# Mutating an antibody Fv against a Bryobacterales DUF1858 protein

Target, a DUF1858 domain-containing protein from Bryobacterales: MFRFDHLIRRDMIIREVKQRYPDTVPVFEALHFRTPCDDCDIETVARKNGLNTLDVVTALNEAAFGTKTESEENANNQ

Starting Fv: VH: QVQLQQSGAELVRPGTSVKVSCKASGYNLTVYTAEWIKQRPGQGLEWIGVIFLAVGYINYNEKFRVKATLTADKSSSTAYMQLSSLTSDDSAVYFCARYPFDYWGQGTLVTVSA VL: DIVMTQAAPSVPVTPGESVSISCRSSKSLTEGDGTTLLFWFLQRPGQSPQVLIYRASTRASGVPDRFSGSGSGTAFTLRISRVEAEDVGVYYCMQNFEPPHTFGSGTRLEIK

Computed backbone of the complex, before any changes:
Amino acid sequence: MFRFDHLIRRDMIIREVKQRYPDTVPVFEALHFRTPCDDCDIETVARKNGLNTLDVVTALNEAAFGTKTESEENANNQ
Amino acid sequence: QVQLQQSGAELVRPGTSVKVSCKASGYNLTVYTAEWIKQRPGQGLEWIGVIFLAVGYINYNEKFRVKATLTADKSSSTAYMQLSSLTSDDSAVYFCARYPFDYWGQGTLVTVSA
Amino acid sequence: DIVMTQAAPSVPVTPGESVSISCRSSKSLTEGDGTTLLFWFLQRPGQSPQVLIYRASTRASGVPDRFSGSGSGTAFTLRISRVEAEDVGVYYCMQNFEPPHTFGSGTRLEIK
């Protein structure tokens, strides 16, 4: 199970997400936000680029926690 | 182990279409990009475009906007590039890769012969 | 489009010596946080390109430390110390700062 303090949320600041979760950096770079703003929250930049915020947040969480989340889910389900 | 396995070489006639596949294994295709790159024999590299399934993002180099169509299928973990209205200028090796270009497919040779 | 220029089409080198390969961009590749979206690749004969350096100066996993990247803004250098026979191939720079992503024309490393 995810804890809220281990989930990347739409209102988080991009610079802080990159710093705390370095595995998210390639996702941000691949998206090539037309209005890059590391001091903006994820939702603001996603919307400015015509992207669905939930899809972006989902991709970021997969990058940050994907392998760890799968291991934690298996342990919790046992 | 991360691997990108591309479909085999194609020998085709002008005016036809071809679809190149790039099967991803060892990682989740949807949360990485699939990048496509063209290389003519003995020549440099050209970026064709990118598909990023998790965010519904597709972007093309304007040079290839009419020529190439990028798709991907999550269930088969495979990215595709279709090239249409083939001419001899399309004869090249086509690579798939993922960002940050740490893994590349082996390349697919497309030969368009009149 | 951002133009990537590699002025030298080839560079001869004696095995064991060092070489530098230059790349320039028509526009700064540095984001607001200081990240520079410049890549170096090696393509050995008959192979797919292999990333050597990303973000201008970060070596990719498994790449020997005799490869190093430097530069920011619009001017970039790949340095190869103690060149070995396996280093033969074509070296490309590429920008991932904005679409369309563009490559330099390549610099062929040749053993004298």
């Amino acid at each position: 199970m995810f804890r809220f303090d281990h989930l990347i949320r739409r209102d988080m600041i991009i610079r802080e997400v990159k710093q705390r979760y370095p595995d998210t950096v390639p996702v941000f770079e691949a998206l090539h936000f037309r209005t890059p703003c590391d001091d903006c929250d994820i939702e603001t930049v996603a919307r400015k680029n015509g992207l669905n915020t939930l899809d972006v947040v989902t991709a970021l969480n997969e990058a940050a926690f994907g392998t760890k989340t799968e291991s934690e889910e298996n342990a919790n389900n046992q | 182990q991360v691997q990108l396995q591309q479909s085999g070489a194609e020998l085709v006639r002008p005016g036809t279409s071809v679809k190149v596949s790039c099967k991803a294994s060892g990682y989740n295709l949807t949360v990485y990009t699939a990048e496509w790159i063209k290389q003519r024999p003995g020549q440099g590299l050209e970026w064709i475009g990118v598909i990023f399934l998790a965010v519904g993002y597709i972007n093309y180099n304007e040079k290839f906007r009419v020529k190439a169509t990028l798709t991907a299928d999550k269930s088969s973990s495979t990215a595709y590039m279709q090239l249409s209205s083939l001419t001899s200028d399309d004869s090249a090796v086509y690579f798939c890769a993922r960002y940050p270009f740490d893994y590349w497919g082996q390349g697919t040779l497309v030969t368009v012969s009149a | 489009d951002i133009v990537m220029t590699q002025a030298a089409p080839s560079v001869p080198v004696t095995p064991g010596e060092s070489v530098s390969i230059s790349c320039r961009s028509s526009k700064s590749l540095t984001e607001g946080d200081g990240t520079t979206l410049l890549f170096w690749f090696l393509q050995r004969p008959g192979q797919s390109p292999q990333v050597l350096i990303y973000r201008a100066s970060t070596r990719a996993s498994g790449v020997p430390d005799r490869f190093s990247g430097s530069g920011s803004g619009t001017a970039f250098t790949l340095r190869i110390s103690r060149v070995e026979a396996e280093d033969v191939g074509v070296y490309y720079c590429m920008q991932n700062f904005e679409p369309p992503h563009t490559f330099g024309s390549g610099t062929r490393l040749e053993i004298k």

The site is mostly helical. Target residues V25 to L31 and D55 to A63 offer nonpolar side chains alongside acids such as E29 and E62, while target H32, R34 and L51 lie in loops. Numbering is sequential along each chain.

All structures and binding outcomes here are computed, and none has been measured. Each trial mutates the best design so far, called the template, and is compared with it.

## Trial 1: heavy-chain A54D

With heavy-chain A54D, predicted binding is roughly preserved. The alanine, in CDR-H2, only grazes target D55 and A59. The aspartate cannot be placed reliably, so contacts do not explain why a negative charge is tolerated near target D55. The starting design remains the template.

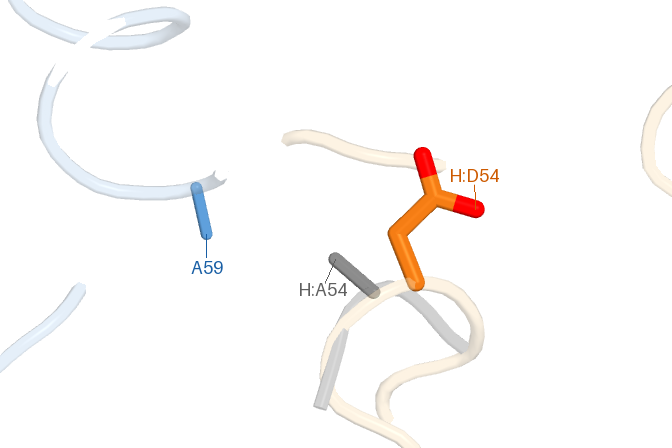
Heavy-chain A54D near target A59, with the old side chain gray, the new one orange and the target blue. These views use one predicted model apiece and draw its polar contacts as dashes; the text follows the consensus of the predictions, so the two can differ.

## Trial 2: heavy-chain A54Q

In terms of predicted binding, heavy-chain A54Q improves on the template. Glutamine rests against target T58 and A59, on a helix that alanine hardly reaches. Heavy-chain F52 also gains target A59, and light-chain F97 gains a backbone hydrogen bond with target R34. The longer, neutral side chain probably bridges a gap. A54Q is carried forward.

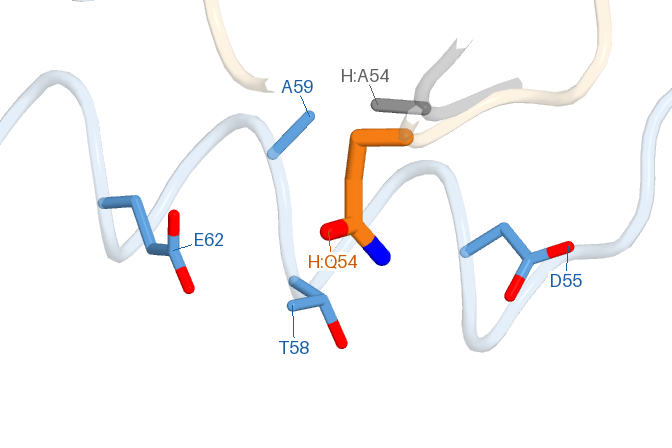
Heavy-chain A54Q with target D55, T58, A59 and E62.

## Trial 3: heavy-chain F52Y

The modelled interface with heavy-chain F52Y is about as good as the template's. This CDR-H2 ring keeps its contacts with target V27, A30 and L31 but loses target A59. The added hydroxyl seems to offer nothing on so nonpolar a patch, and phenylalanine stays.

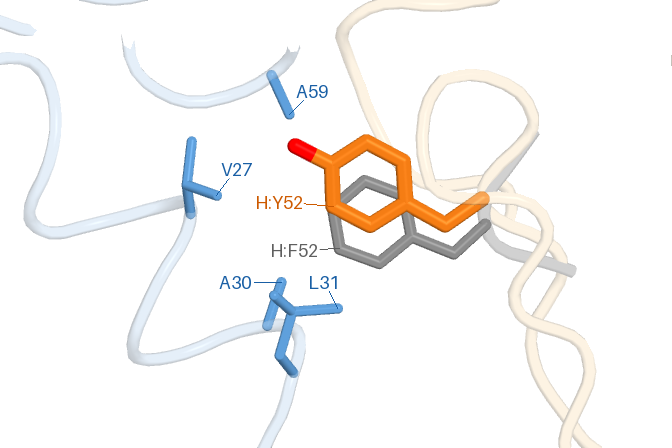
Heavy-chain F52Y with target V27, A30, L31 and A59.

## Trial 4: heavy-chain F52L and Q54G

Once heavy-chain F52L and Q54G are in the sequence, affinity is expected to be lower. In the template, the ring covers target V27, A30, L31 and A59, and the glutamine meets target T58 and A59. The variant has no dependable pose. Both smaller residues may sacrifice packing, but this trial cannot separate them, and neither is kept.

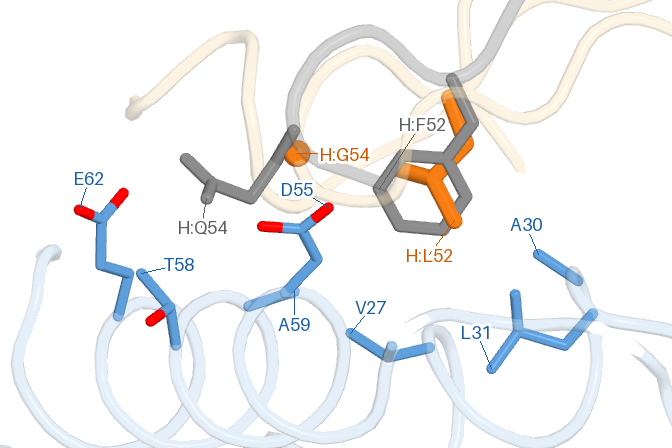
Heavy-chain F52L and Q54G with target V27, A30, L31, D55, T58, A59 and E62.

## Trial 5: light-chain R55D

Light-chain R55D is predicted to leave the Fv binding far less tightly. The CDR-L2 arginine forms a salt bridge with target E29. The variant's pose is uncertain, but reversing the charge would remove that attraction and could set two acids against each other. Arginine stays.

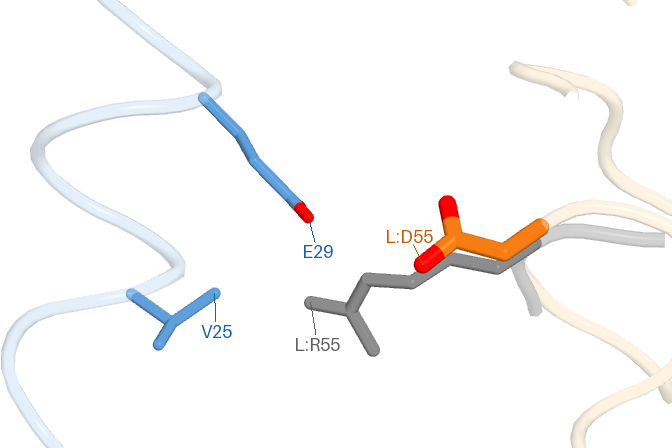
Light-chain R55D laid onto the earlier design's pose, with target V25 and E29.

## Trial 6: light-chain R55E and F97L

With light-chain R55E and F97L, predicted binding is greatly diminished. The template pairs the arginine with target E29, while the CDR-L3 phenylalanine lies against target R34 and shares a backbone hydrogen bond with it. Neither replacement is reliably placed. Charge reversal is a plausible cause, given trial 5, and the leucine's share is unknown. Both are discarded.

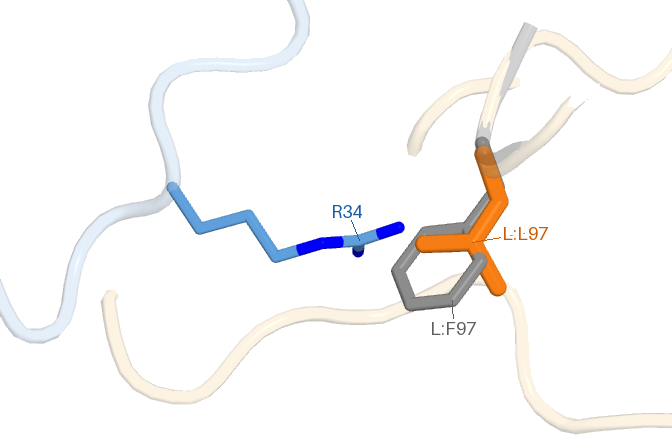
Light-chain F97L laid onto the earlier design's pose, with target R34.

## Trial 7: heavy-chain N28S

For computed binding, heavy-chain N28S is an improvement over the template. The CDR-H1 asparagine only brushes target E62, and serine makes no lasting contact. Nearby, however, heavy-chain T30 now meets target E62 and heavy-chain V31 reaches target A63. The benefit may be indirect, with the smaller residue letting the loop settle against the helix. N28S joins the template.

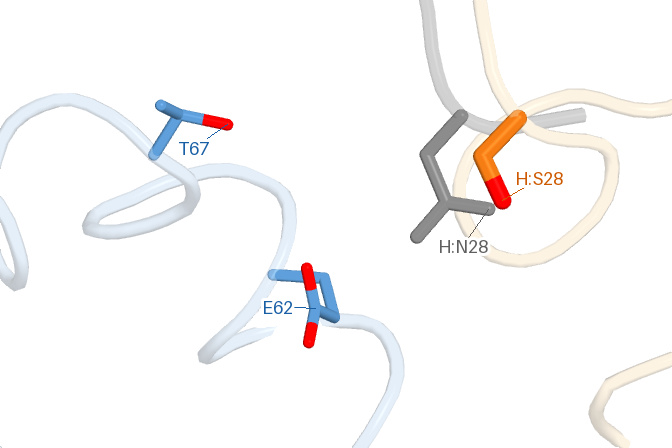
Heavy-chain N28S with target E62 and T67.

## Trial 8: heavy-chain Y57S

The modelled interface with heavy-chain Y57S is far worse than the template's. The CDR-H2 tyrosine leans on target L31 and L51. No trustworthy pose emerges with serine, which is probably too short and polar to cover these leucines. Tyrosine stays.

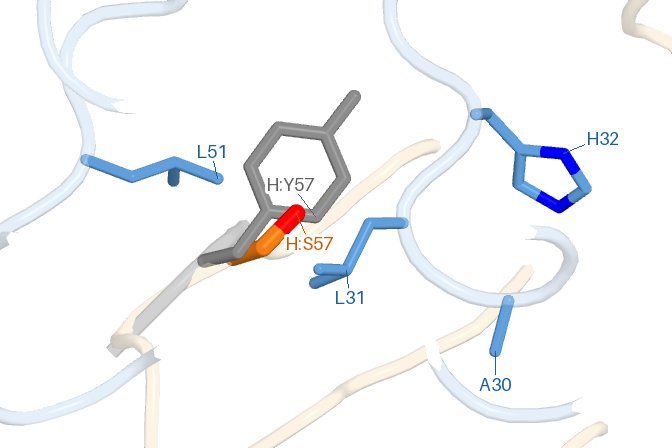
Heavy-chain Y57S with target A30, L31, H32 and L51.

## Trial 9: heavy-chain Y99G

Once heavy-chain Y99G is in place, predicted affinity is much lower. This CDR-H3 tyrosine lies across target P26, E29 and A30 and hydrogen-bonds to that glutamate. The variant's geometry is unresolved, but glycine has no side chain to replace the ring and may also loosen the loop. The mutation is dropped.

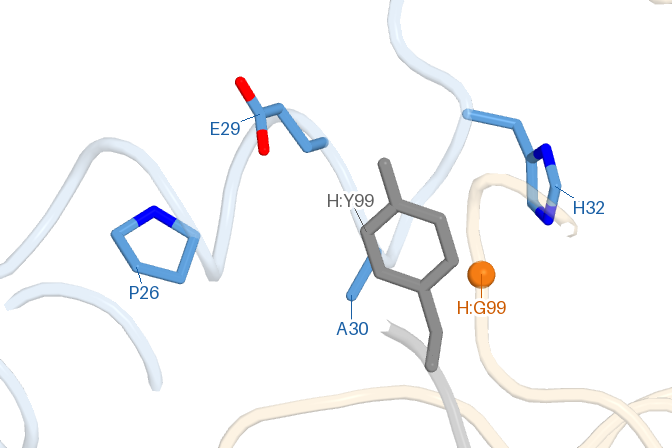
Heavy-chain Y99G with target P26, E29, A30 and H32.

## Trial 10: light-chain F97Y

Light-chain F97Y is expected to leave the Fv binding about as tightly. In the current template's model, the phenylalanine only skims target H32. Tyrosine makes packing contact and a backbone hydrogen bond with target R34, which also gains a salt bridge to light-chain E98. The contacts do not explain why these additions bring no gain. The template is unchanged.

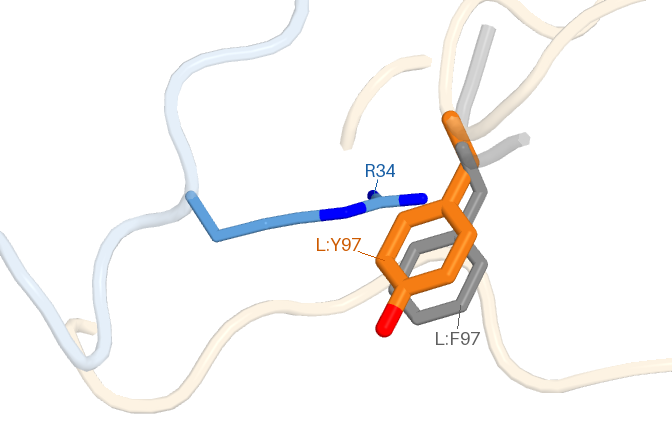
Light-chain F97Y with target R34.

## Trial 11: heavy-chain V31A and light-chain N96S

With heavy-chain V31A and light-chain N96S, predicted binding is greatly enhanced. In CDR-H1, alanine keeps valine's contacts with target E62 and A63. In CDR-L3, asparagine grazes target E29 and H32, and serine only the histidine.

Elsewhere, heavy-chain T30 gains target T58 and heavy-chain P100 gains target P26, while heavy-chain Y57 leaves target L51 and light-chain H101 loses a hydrogen bond to target H32. Smaller side chains may let the Fv seat itself differently, though neither mutation can be credited alone. Both are carried forward.

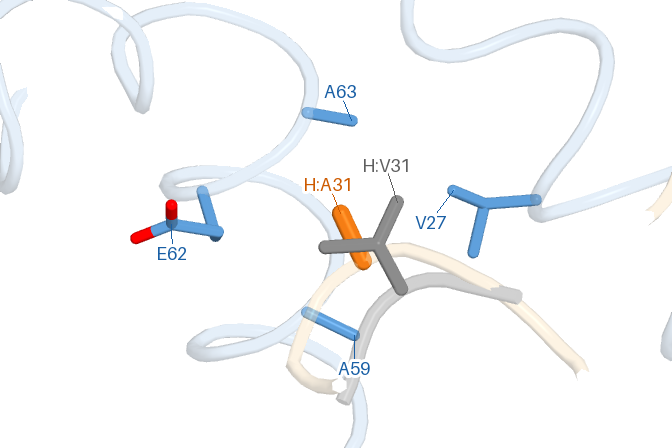
Heavy-chain V31A with target V27, A59, E62 and A63.

## Trial 12: light-chain P99L

In predicted binding, light-chain P99L is a step backward from the template. Both residues contact target H32 from CDR-L3, but light-chain E31 loses its hydrogen bonds to the side chain and backbone of target T35. Proline's rigidity may help position the neighbouring CDR-L1, and it is retained.

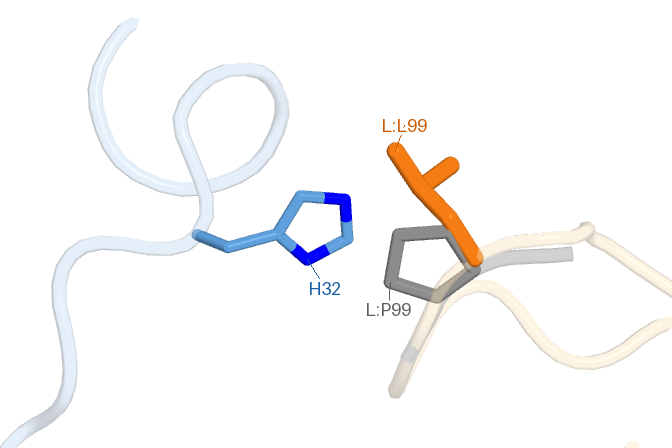
Light-chain P99L with target H32.

## Trial 13: heavy-chain T30A and light-chain P99L

The computed interface with heavy-chain T30A and light-chain P99L is worse than the template's. Alanine gives up threonine's packing against target T58 and E62, and heavy-chain A31 loses target A63. Leucine still touches target H32. Either mutation could contribute to the decline, and neither is kept.

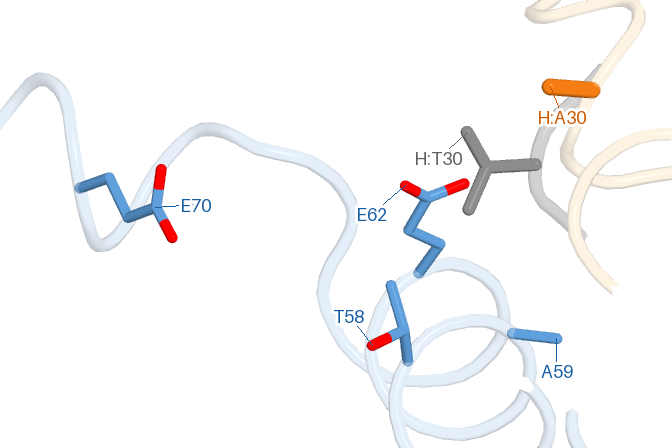
Heavy-chain T30A with target T58, A59, E62 and E70.

## Trial 14: heavy-chain T30A

With heavy-chain T30A alone in the sequence, expected affinity is lower. The contacts with target T58 and E62 again disappear, as does the one between heavy-chain A31 and target A63. A new backbone hydrogen bond between light-chain S96 and target H32 apparently does not compensate. Threonine probably helps hold CDR-H1 against the helix, and it stays.

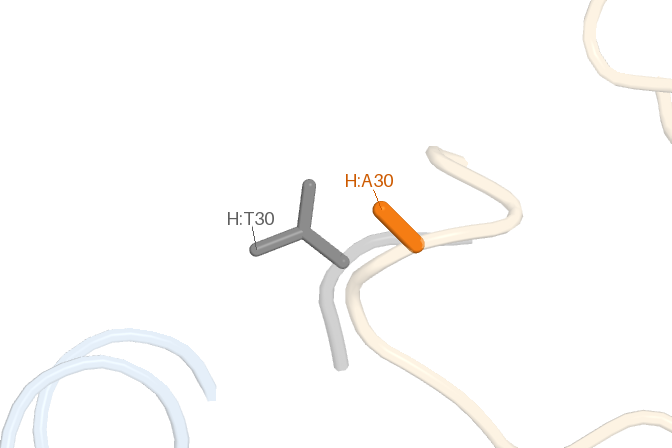
Heavy-chain T30A, with the old binder laid onto the new pose and no target residue close enough to draw.

## Trial 15: heavy-chain F52L

Heavy-chain F52L is predicted to leave the Fv binding much less tightly. Phenylalanine spans target V27, L31 and A59, whereas leucine reaches only target L31. Heavy-chain T30 also loses target T58 and E62, although light-chain H101 gains a hydrogen bond to target H32. Since tyrosine is tolerated in trial 3, this patch seems to need an aromatic ring's breadth as well as hydrophobicity. Phenylalanine stays.

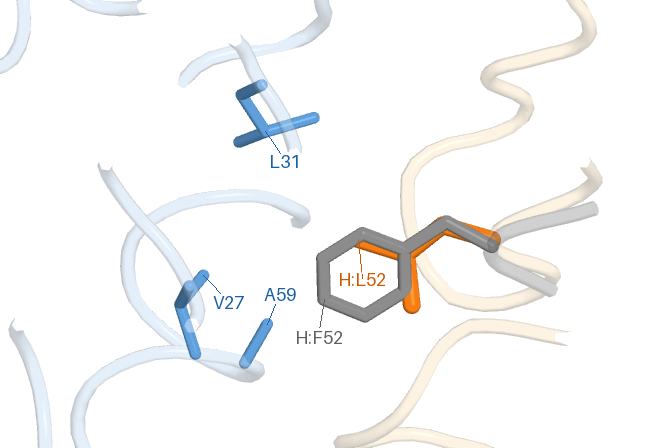
Heavy-chain F52L with target V27, L31 and A59.

## Trial 16: heavy-chain P100K

With heavy-chain P100K, computed binding is sharply diminished. The CDR-H3 proline sits against target P26, and the lysine variant cannot be positioned with confidence. A long, charged side chain may fit this nonpolar contact poorly, or the loop may depend on proline for its shape. The mutation is discarded.

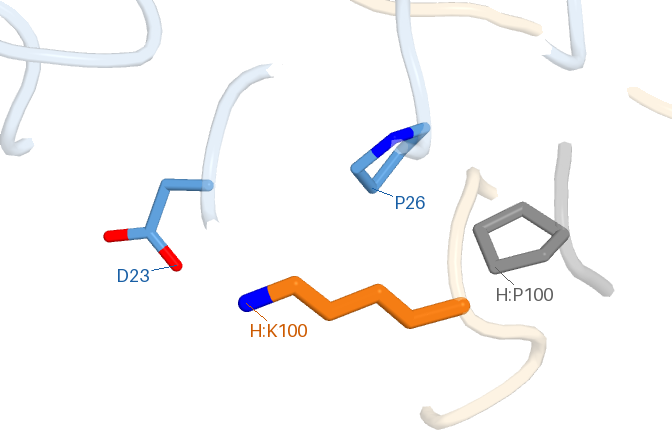
Heavy-chain P100K with target D23 and P26.

## Trial 17: light-chain H101Y

For predicted binding, light-chain H101Y is neither a clear gain nor a clear loss. Both CDR-L3 rings contact target H32, and tyrosine adds a hydrogen bond to it. Meanwhile, heavy-chain V55 trades target L31 and L51 for target D55, and light-chain E31 loses its salt bridge with target R34. These changes may cancel out. Histidine stays.

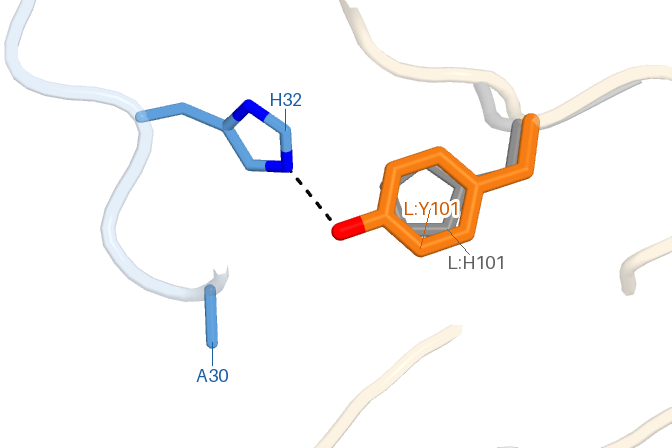
Light-chain H101Y with target A30 and H32.

## The final design

The best design is that of trial 11, carrying heavy-chain N28S, V31A and A54Q with light-chain N96S. It is predicted to bind far better than the starting Fv, with moderate confidence in the modelled interface.

Final Fv: VH: QVQLQQSGAELVRPGTSVKVSCKASGYSLTAYTAEWIKQRPGQGLEWIGVIFLQVGYINYNEKFRVKATLTADKSSSTAYMQLSSLTSDDSAVYFCARYPFDYWGQGTLVTVSA VL: DIVMTQAAPSVPVTPGESVSISCRSSKSLTEGDGTTLLFWFLQRPGQSPQVLIYRASTRASGVPDRFSGSGSGTAFTLRISRVEAEDVGVYYCMQSFEPPHTFGSGTRLEIK

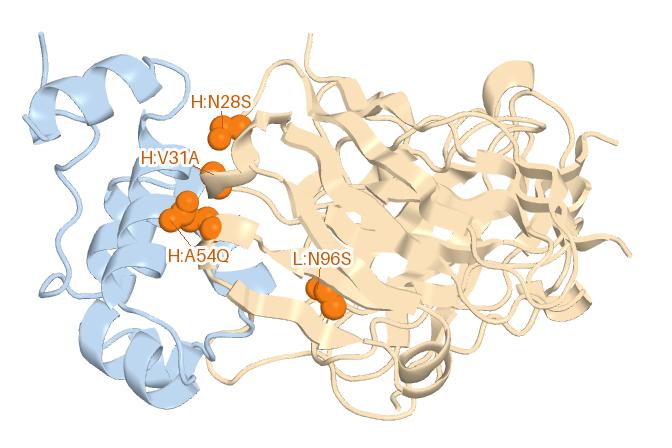
The final complex, with the target pale blue, the binder pale orange and side chains that differ from the start as orange spheres.

## What this target wants from a binder

The predictions favor aromatic cover for the target's nonpolar surface: phenylalanine or tyrosine at heavy-chain 52 over target V27 and L31, heavy-chain Y57 beside target L31, and heavy-chain Y99 across target P26, E29 and A30. They also favor a positive partner for target E29, supplied by light-chain R55.

Along the target helix from T58 to A63, they favor the neutral reach of heavy-chain Q54 and T30, with serine at heavy-chain 28. Small residues at heavy-chain 31 and light-chain 96 are favored as a pair. Proline is preferred to the replacements tried at heavy-chain 100 and light-chain 99, facing target P26 and H32 respectively, while light-chain 97 and 101 accept tyrosine without benefit.

The predictions argue against an acid at light-chain 55, smaller residues in place of the heavy-chain contact rings, and trimming heavy-chain T30. An extra hydrogen bond or salt bridge does not by itself ensure better predicted binding.